# An antibody Fv against the UPF0125 protein RICGR_0110

The starting design is an antibody Fv modelled against a largely helical patch of RICGR_0110, a UPF0125 protein from Gammaproteobacteria.

Target sequence: MPFFQVDVVFADRSGEKIISILVPPNTCILAAIKLSGILLHFPQIHFKKNKVGIFGKLCTLDTPINAGDRIEIYQPLLIDPKKIRVNRAQKQKTSPYR

Starting design: VH: QVQLQESGPGLVKPSETLSLTCTVSGFSEGGNNIHWVRQAPGKGLEWLGVIDDMEVTEYNTPFTSRLTISVDTSKNQFSLKLSSVTAADTAVYYCARQEGQSLDHWGQGTLVTVSS VL: EIVLTQSPDFQSVTPKEKVTITCRASQSVSSYLHWYQQKPDQSPKLLIKHASTLQSGIPSRFSGSGSGTDFTLTINSLEAEDAATYYCQQSETVRYTFGQGTKLEIK

Co-folded model of the target and the binder:
Amino acid sequence: MPFFQVDVVFADRSGEKIISILVPPNTCILAAIKLSGILLHFPQIHFKKNKVGIFGKLCTLDTPINAGDRIEIYQPLLIDPKKIRVNRAQKQKTSPYR
Amino acid sequence: QVQLQESGPGLVKPSETLSLTCTVSGFSEGGNNIHWVRQAPGKGLEWLGVIDDMEVTEYNTPFTSRLTISVDTSKNQFSLKLSSVTAADTAVYYCARQEGQSLDHWGQGTLVTVSS
Amino acid sequence: EIVLTQSPDFQSVTPKEKVTITCRASQSVSSYLHWYQQKPDQSPKLLIKHASTLQSGIPSRFSGSGSGTDFTLTINSLEAEDAATYYCQQSETVRYTFGQGTKLEIK
Repeated sequence: MPFFQVDVVFADRSGEKIISILVPPNTCILAAIKLSGILLHFPQIHFKKNKVGIFGKLCTLDTPINAGDRIEIYQPLLIDPKKIRVNRAQKQKTSPYR
Repeated sequence: QVQLQESGPGLVKPSETLSLTCTVSGFSEGGNNIHWVRQAPGKGLEWLGVIDDMEVTEYNTPFTSRLTISVDTSKNQFSLKLSSVTAADTAVYYCARQEGQSLDHWGQGTLVTVSS
Repeated sequence: EIVLTQSPDFQSVTPKEKVTITCRASQSVSSYLHWYQQKPDQSPKLLIKHASTLQSGIPSRFSGSGSGTDFTLTINSLEAEDAATYYCQQSETVRYTFGQGTKLEIK
């Protein structure tokens, strides 16, 4: 049996959305995200802004996944306090997460 | 500002393929999902499907065997093809943009009549 | 599939009165419930998103409430221009569904 289960997760102000899918062998993070339909649900997700990871560890989109992985799509990262305050102020006008 | 306009033939013969184009202007970088919705004369709204900017699609269940939604991202042109049409497919066809979780911009709609 | 059932199907109403339209979902849609207005020969127009958030440019006489399975669209002090068909729509799933519509006419 080649297919295995993973979860794809994103949170917005309405709450956390968890989508469980079955994927074939050699599936990467990006392919799992696309198969899940989570991008159809949350058009605000842009991989230039939103980092991804597995169980809290940052990964690249081409990272291979394993059975039981929790693939996480994160809010835009905060990289230092000064940049965080400037970016938060600029993006708070348009951000879905206030 | 986003504008959408549907185009295509107004008359299609039974058993043939209905083919429509939605041209989107004011398209912002990334994050624009385009939906197709139809409305038969005197009836309610019927959701047909959606495509995202990574070309992932989802279709309403009764249409999975007949419906194809596609995009040419270089032209901001979205296409709908519905094969094997009957009179029941006579409707006004809309394309609409998803902003967040709702459809905030709609095209004007185009009537397609399926008749011999 | 999530079925949305609106009530009533049709209502004839007097100007300046309060109008209430309901939408009931066959399963919880959380707050992913939106309302549209469609006037004759026009495209649908978004009124309310996320159950209760008024879309920019929509008059404040429109309001929405509810969560889960039961939702209400309210028009305080109906105006003649509000004669239209109203639809609820859920986005809890990637396959959107619409309610059957509620037609309001002015007496």

Numbering runs sequentially along each chain and follows no antibody scheme. The structures are models, so every effect on binding is a prediction rather than a measurement.

The Fv surrounds target Leu40 with heavy-chain Val50, Asp52 and Val56 and light-chain Val94. Heavy-chain Asn33, Gln98 and Gln101 hydrogen-bond to the target backbone from Leu39 to His41, while heavy-chain Met54 and Val56 rest against target Lys34. The backbone of light-chain Ser91 hydrogen-bonds to target His41, and light-chain Glu92 forms a salt bridge with target Lys17.

## The CDR-H2 rim

Heavy-chain Thr57Glu/Glu58Gln is predicted to be neutral, and the starting design remains the running best. The pair moves a negative charge one place along CDR-H2, where old and new residues alike only graze target Leu40.

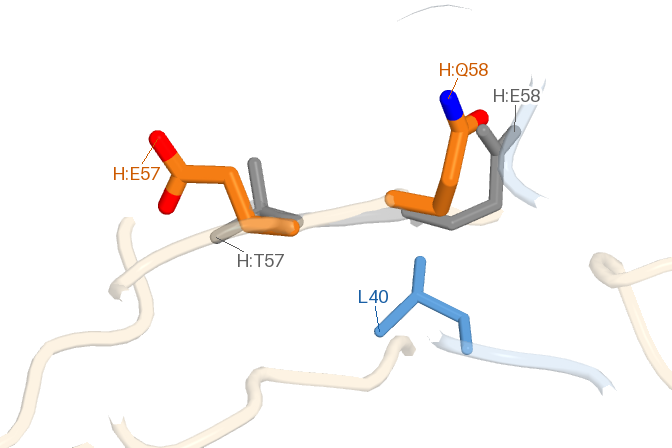
Heavy-chain Thr57Glu/Glu58Gln near target Leu40, with old side chains in gray, new ones in orange and target residues in blue. Throughout, dashed lines are the polar contacts of just the one model drawn; the text goes by what most predictions agree on, which may be fewer bonds.

Heavy-chain Asp52Trp/Gly100Ser comes out behind in the prediction. Asp52 lies against target Leu40, and Gly100 in CDR-H3 skims target His41 and Pro43. The mutant cannot be placed reliably. An indole may be too large for the aspartate's space, although this pair does not separate the two effects.

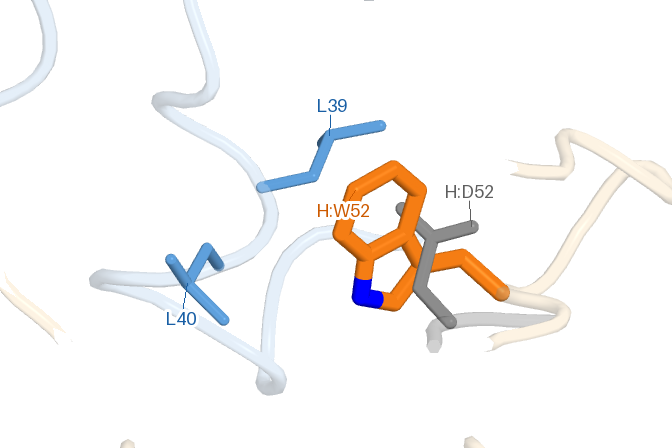
Heavy-chain Asp52Trp with target Leu39 and Leu40.

Heavy-chain Thr57Glu alone is predicted to be beneficial and becomes the running best. Glutamate stays as peripheral to target Leu40 as threonine, but heavy-chain Met54 gains a contact with target Phe47, suggesting an indirect effect on how the loop settles. In the earlier pair, Glu58Gln may offset this benefit.

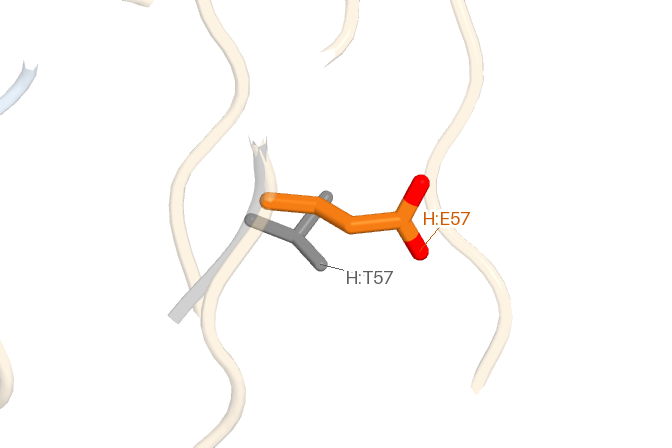
Heavy-chain Thr57Glu, with no target residue near enough to be drawn.

Heavy-chain Glu58Asp leaves the prediction about the same and is not kept. The shorter side chain preserves both the charge and the marginal contact with target Leu40.

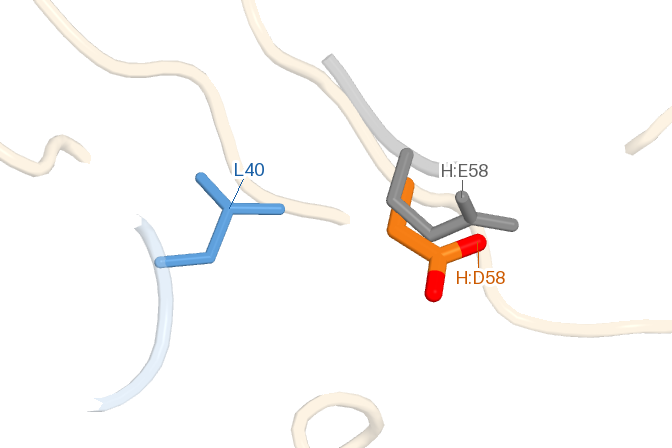
Heavy-chain Glu58Asp beside target Leu40.

## CDR-L3 beside target Lys17 and Gly37

Light-chain Glu92Tyr/Val94Ile brings a large predicted loss. In the running best, Glu92 holds target Lys17 through a backbone hydrogen bond and a salt bridge, and Val94 sits against target Gly37 and Leu40. The mutant has no dependable binding geometry. Loss of the charge pair, crowding by isoleucine, or both could be responsible.

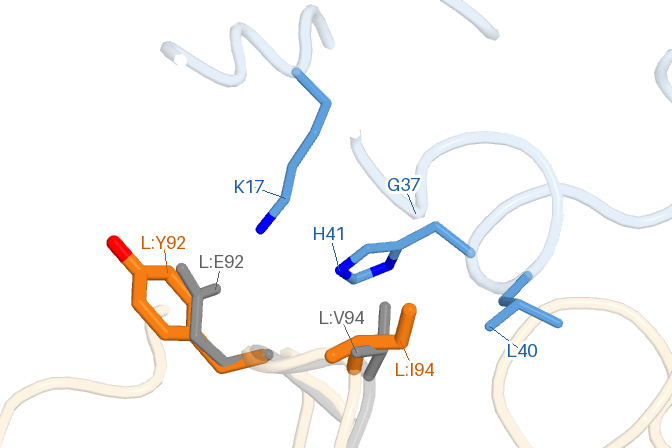
Light-chain Glu92Tyr/Val94Ile laid onto the earlier design's pose, with target Lys17, Gly37, Leu40 and His41.

The light-chain Val94Thr mutant is expected to be a stronger binder and takes over as the running best. Threonine has nearly the shape of valine and keeps the contacts with target Gly37 and Leu40. Its hydroxyl may suit a partly exposed site, but the contacts themselves do not explain the gain.

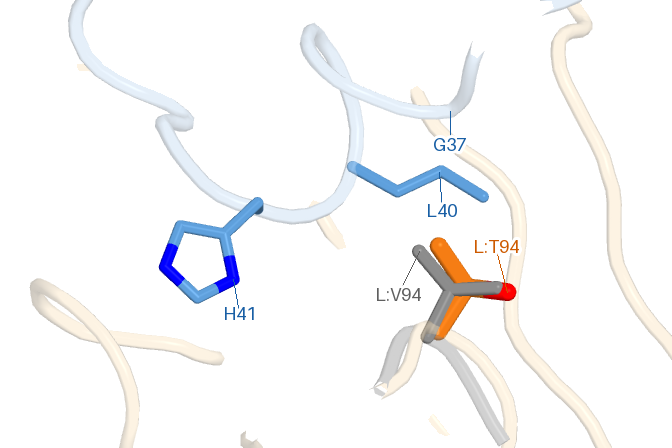
Light-chain Val94Thr with target Gly37, Leu40 and His41.

## The heavy-chain pocket around target Leu40

Heavy-chain Glu58Phe is computed to be strongly unfavorable. Glutamate only brushes target Leu40, yet with phenylalanine the Fv's placement becomes uncertain. This rim position seems to accept polar side chains more readily than hydrophobic ones.

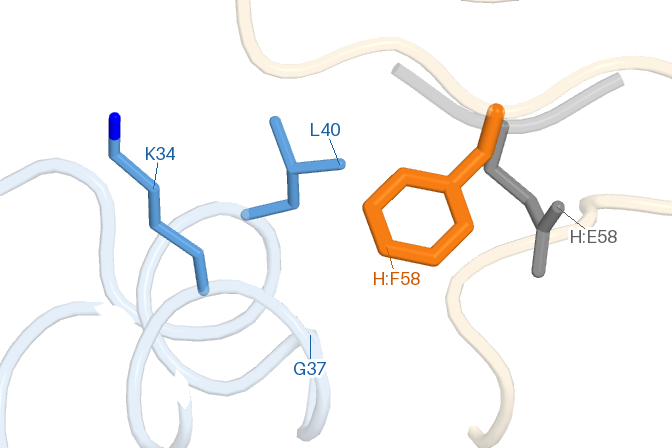
Heavy-chain Glu58Phe with target Lys34, Gly37 and Leu40.

Heavy-chain Val50Asp/Glu57Asp falls far behind in the prediction. Val50 presses against target Leu40, whereas Glu57 hardly reaches it, and the mutant yields no trustworthy pose. Burying a carboxylate against leucine is the likelier cost, though shortening residue 57 may contribute.

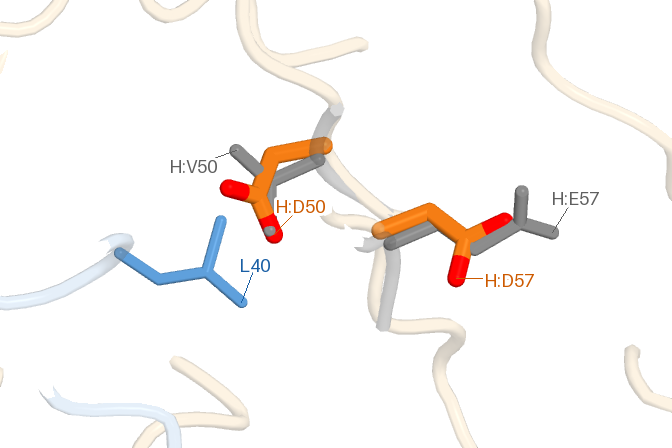
Heavy-chain Val50Asp/Glu57Asp laid onto the earlier design's pose, with target Leu40.

Heavy-chain Asp52Asn/Gly100Ser comes out ahead in the prediction, and both substitutions join the running best. Asparagine meets target Leu40 as aspartate does, and serine, like glycine, only skims target His41 and Pro43. A neutral amide is plausibly easier to bury beside leucine, but neither substitution is tested alone. Because Ser100 is acceptable here, tryptophan is the probable cause of the Asp52Trp/Gly100Ser loss.

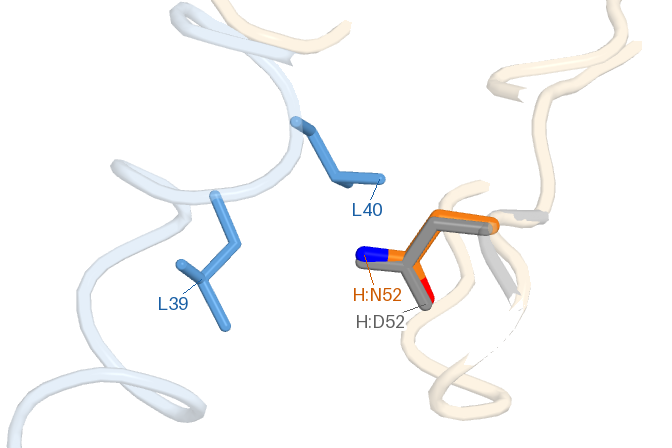
Heavy-chain Asp52Asn with target Leu39 and Leu40.

Heavy-chain Gln98Met is predicted to be severely deleterious. In the running best, this CDR-H3 glutamine hydrogen-bonds to the backbone of target Leu40 and His41 and leans on target Pro43. Methionine has a similar length but no amide to make those bonds, which may be why no convincing complex emerges.

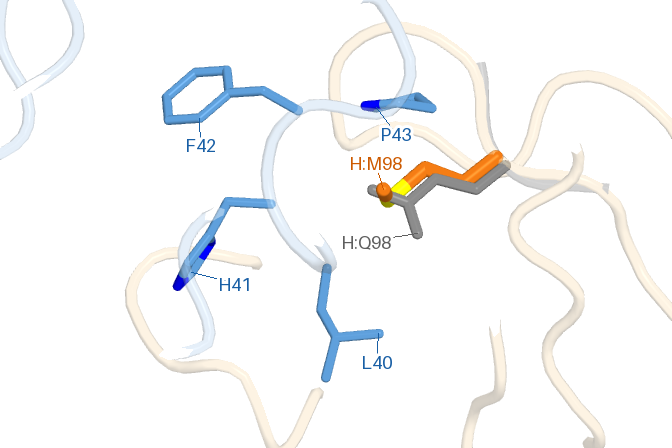
Heavy-chain Gln98Met with target Leu40, His41, Phe42 and Pro43.

## The flanks at target Lys17 and Phe47

Combining heavy-chain Glu58Val with light-chain Glu92Trp gives a large predicted loss. Valine makes fuller contact with target Leu40 than glutamate does. Tryptophan keeps the backbone hydrogen bond to target Lys17 but gives up the salt bridge. The missing charge pair is a plausible cause, as is a hydrophobic residue at heavy-chain position 58.

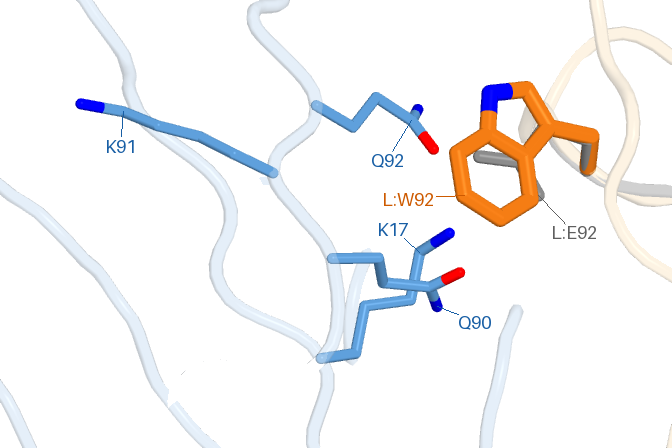
Light-chain Glu92Trp, with the old binder laid onto the new pose, and target Lys17, Gln90, Lys91 and Gln92.

With heavy-chain Met54Val/Ser100Leu, the Fv is expected to be a weaker binder. Methionine reaches target Phe47, whereas the shorter valine meets target Lys34 instead. Leucine remains at the fringe of target His41 and Pro43, adding only a glancing contact with target Gln44. Losing the aromatic partner may matter, but the two effects are not separated.

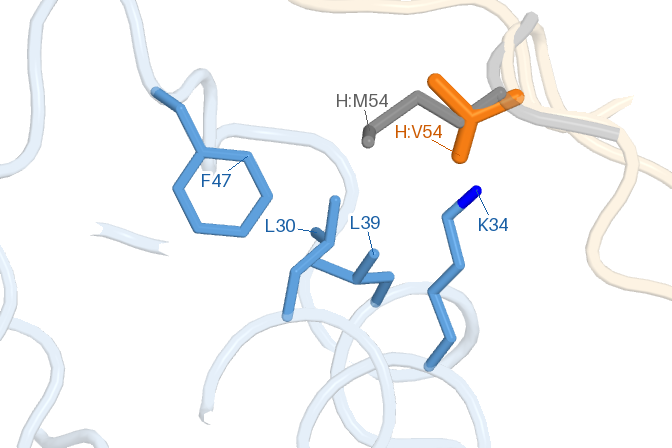
Heavy-chain Met54Val with target Leu30, Lys34, Leu39 and Phe47.

## The loops around target Gly37, Leu40 and His41

Heavy-chain Asp104Glu together with light-chain Ser91Gly is computed to be favorable, and both are carried forward. Neither acidic residue makes a lasting target contact. Glycine gives up the backbone hydrogen bond to target His41, while light-chain Tyr32 in CDR-L1 now lies against target Ser14 and hydrogen-bonds to it. Either substitution might allow the light chain to settle differently.

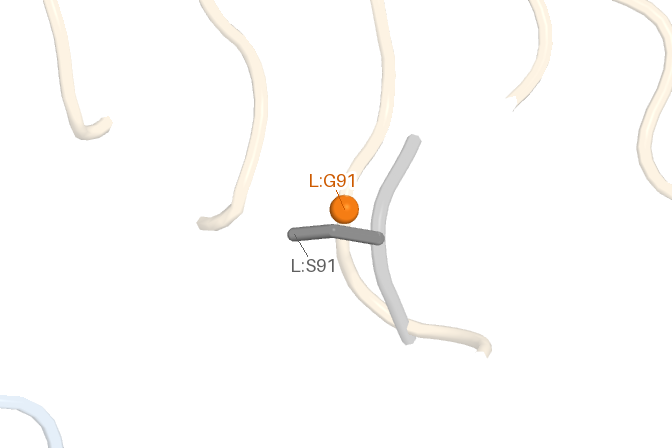
Light-chain Ser91Gly, with no target residue near enough to be drawn.

Heavy-chain Glu58Asn is predicted to be neutral, so the running best stands. Asparagine is polar and, like glutamate, only grazes target Leu40. Nearby, light-chain Thr94 trades its contact with target Gly37 for one with target His41.

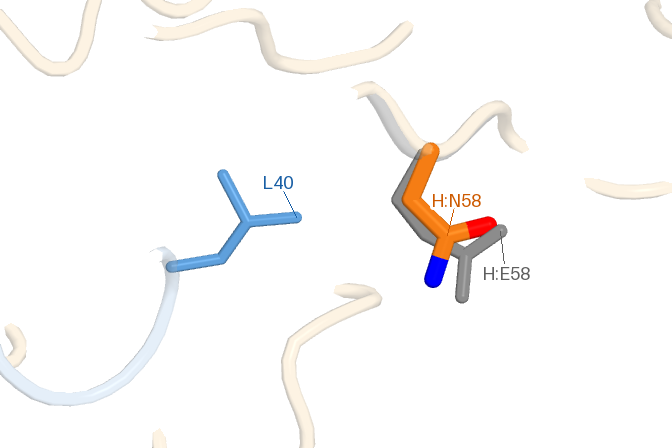
Heavy-chain Glu58Asn beside target Leu40.

Light-chain Gly91Ser/Thr94Ile is computed to be unfavorable. Serine returns without recovering its hydrogen bond to target His41. Isoleucine keeps target Leu40 but shifts from Gly37 to His41, and heavy-chain Gln98 gains a bond to the backbone of that histidine. Both mutants carrying Ile94 fall behind, which suggests excess bulk, although neither isolates it.

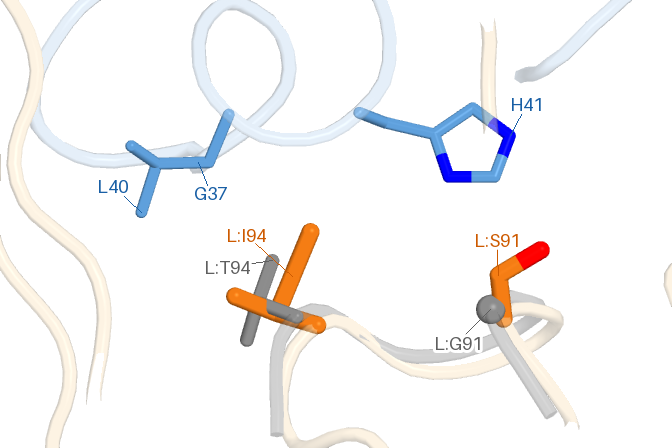
Light-chain Gly91Ser/Thr94Ile with target Gly37, Leu40 and His41.

Pairing heavy-chain Met54Leu with light-chain Thr94Val comes out about level in the prediction, and neither is kept. Leucine retains target Phe47 but loses Lys34, while valine retains target Leu40 but loses Gly37. Given the earlier preference for threonine, leucine may compensate, or that preference may depend on context.

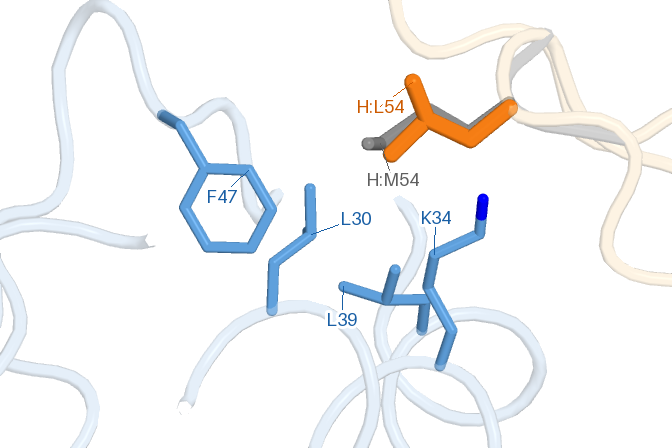
Heavy-chain Met54Leu with target Leu30, Lys34, Leu39 and Phe47.

## The whole interface

The best design overall carries heavy-chain Asp52Asn/Thr57Glu/Gly100Ser/Asp104Glu and light-chain Ser91Gly/Val94Thr. It is expected to be a much stronger binder than the start, and its interface is modelled with confidence.

Final design: VH: QVQLQESGPGLVKPSETLSLTCTVSGFSEGGNNIHWVRQAPGKGLEWLGVINDMEVEEYNTPFTSRLTISVDTSKNQFSLKLSSVTAADTAVYYCARQESQSLEHWGQGTLVTVSS VL: EIVLTQSPDFQSVTPKEKVTITCRASQSVSSYLHWYQQKPDQSPKLLIKHASTLQSGIPSRFSGSGSGTDFTLTINSLEAEDAATYYCQQGETTRYTFGQGTKLEIK

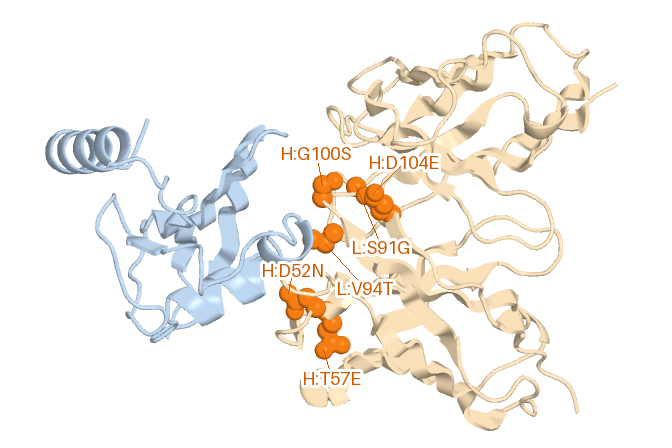
The final complex, with the target in pale blue, the binder in pale orange and side chains that differ from the start as orange spheres.

The predictions favor a binder that encloses target Leu40 with compact, uncharged side chains, here heavy-chain Val50, Asn52 and Val56 and light-chain Thr94. Amides at heavy-chain positions 33, 98 and 101 hydrogen-bond to the adjoining target backbone. On the flanks, the favored design offers target Lys17 a carboxylate from light-chain Glu92, reaches target Phe47 with a long hydrophobic side chain at heavy-chain position 54, and meets target Ser14 with light-chain Tyr32. At the heavy-chain rim, the predictions favor glutamate at position 57 and a polar residue at 58.

The clearest things to avoid are replacing the amide of heavy-chain Gln98 with a nonpolar group and putting phenylalanine at heavy-chain position 58. Paired substitutions also argue, less directly, against a charge at heavy-chain 50, a bulky ring at heavy-chain 52, a short side chain at heavy-chain 54, an aromatic residue at light-chain 92 and isoleucine at light-chain 94.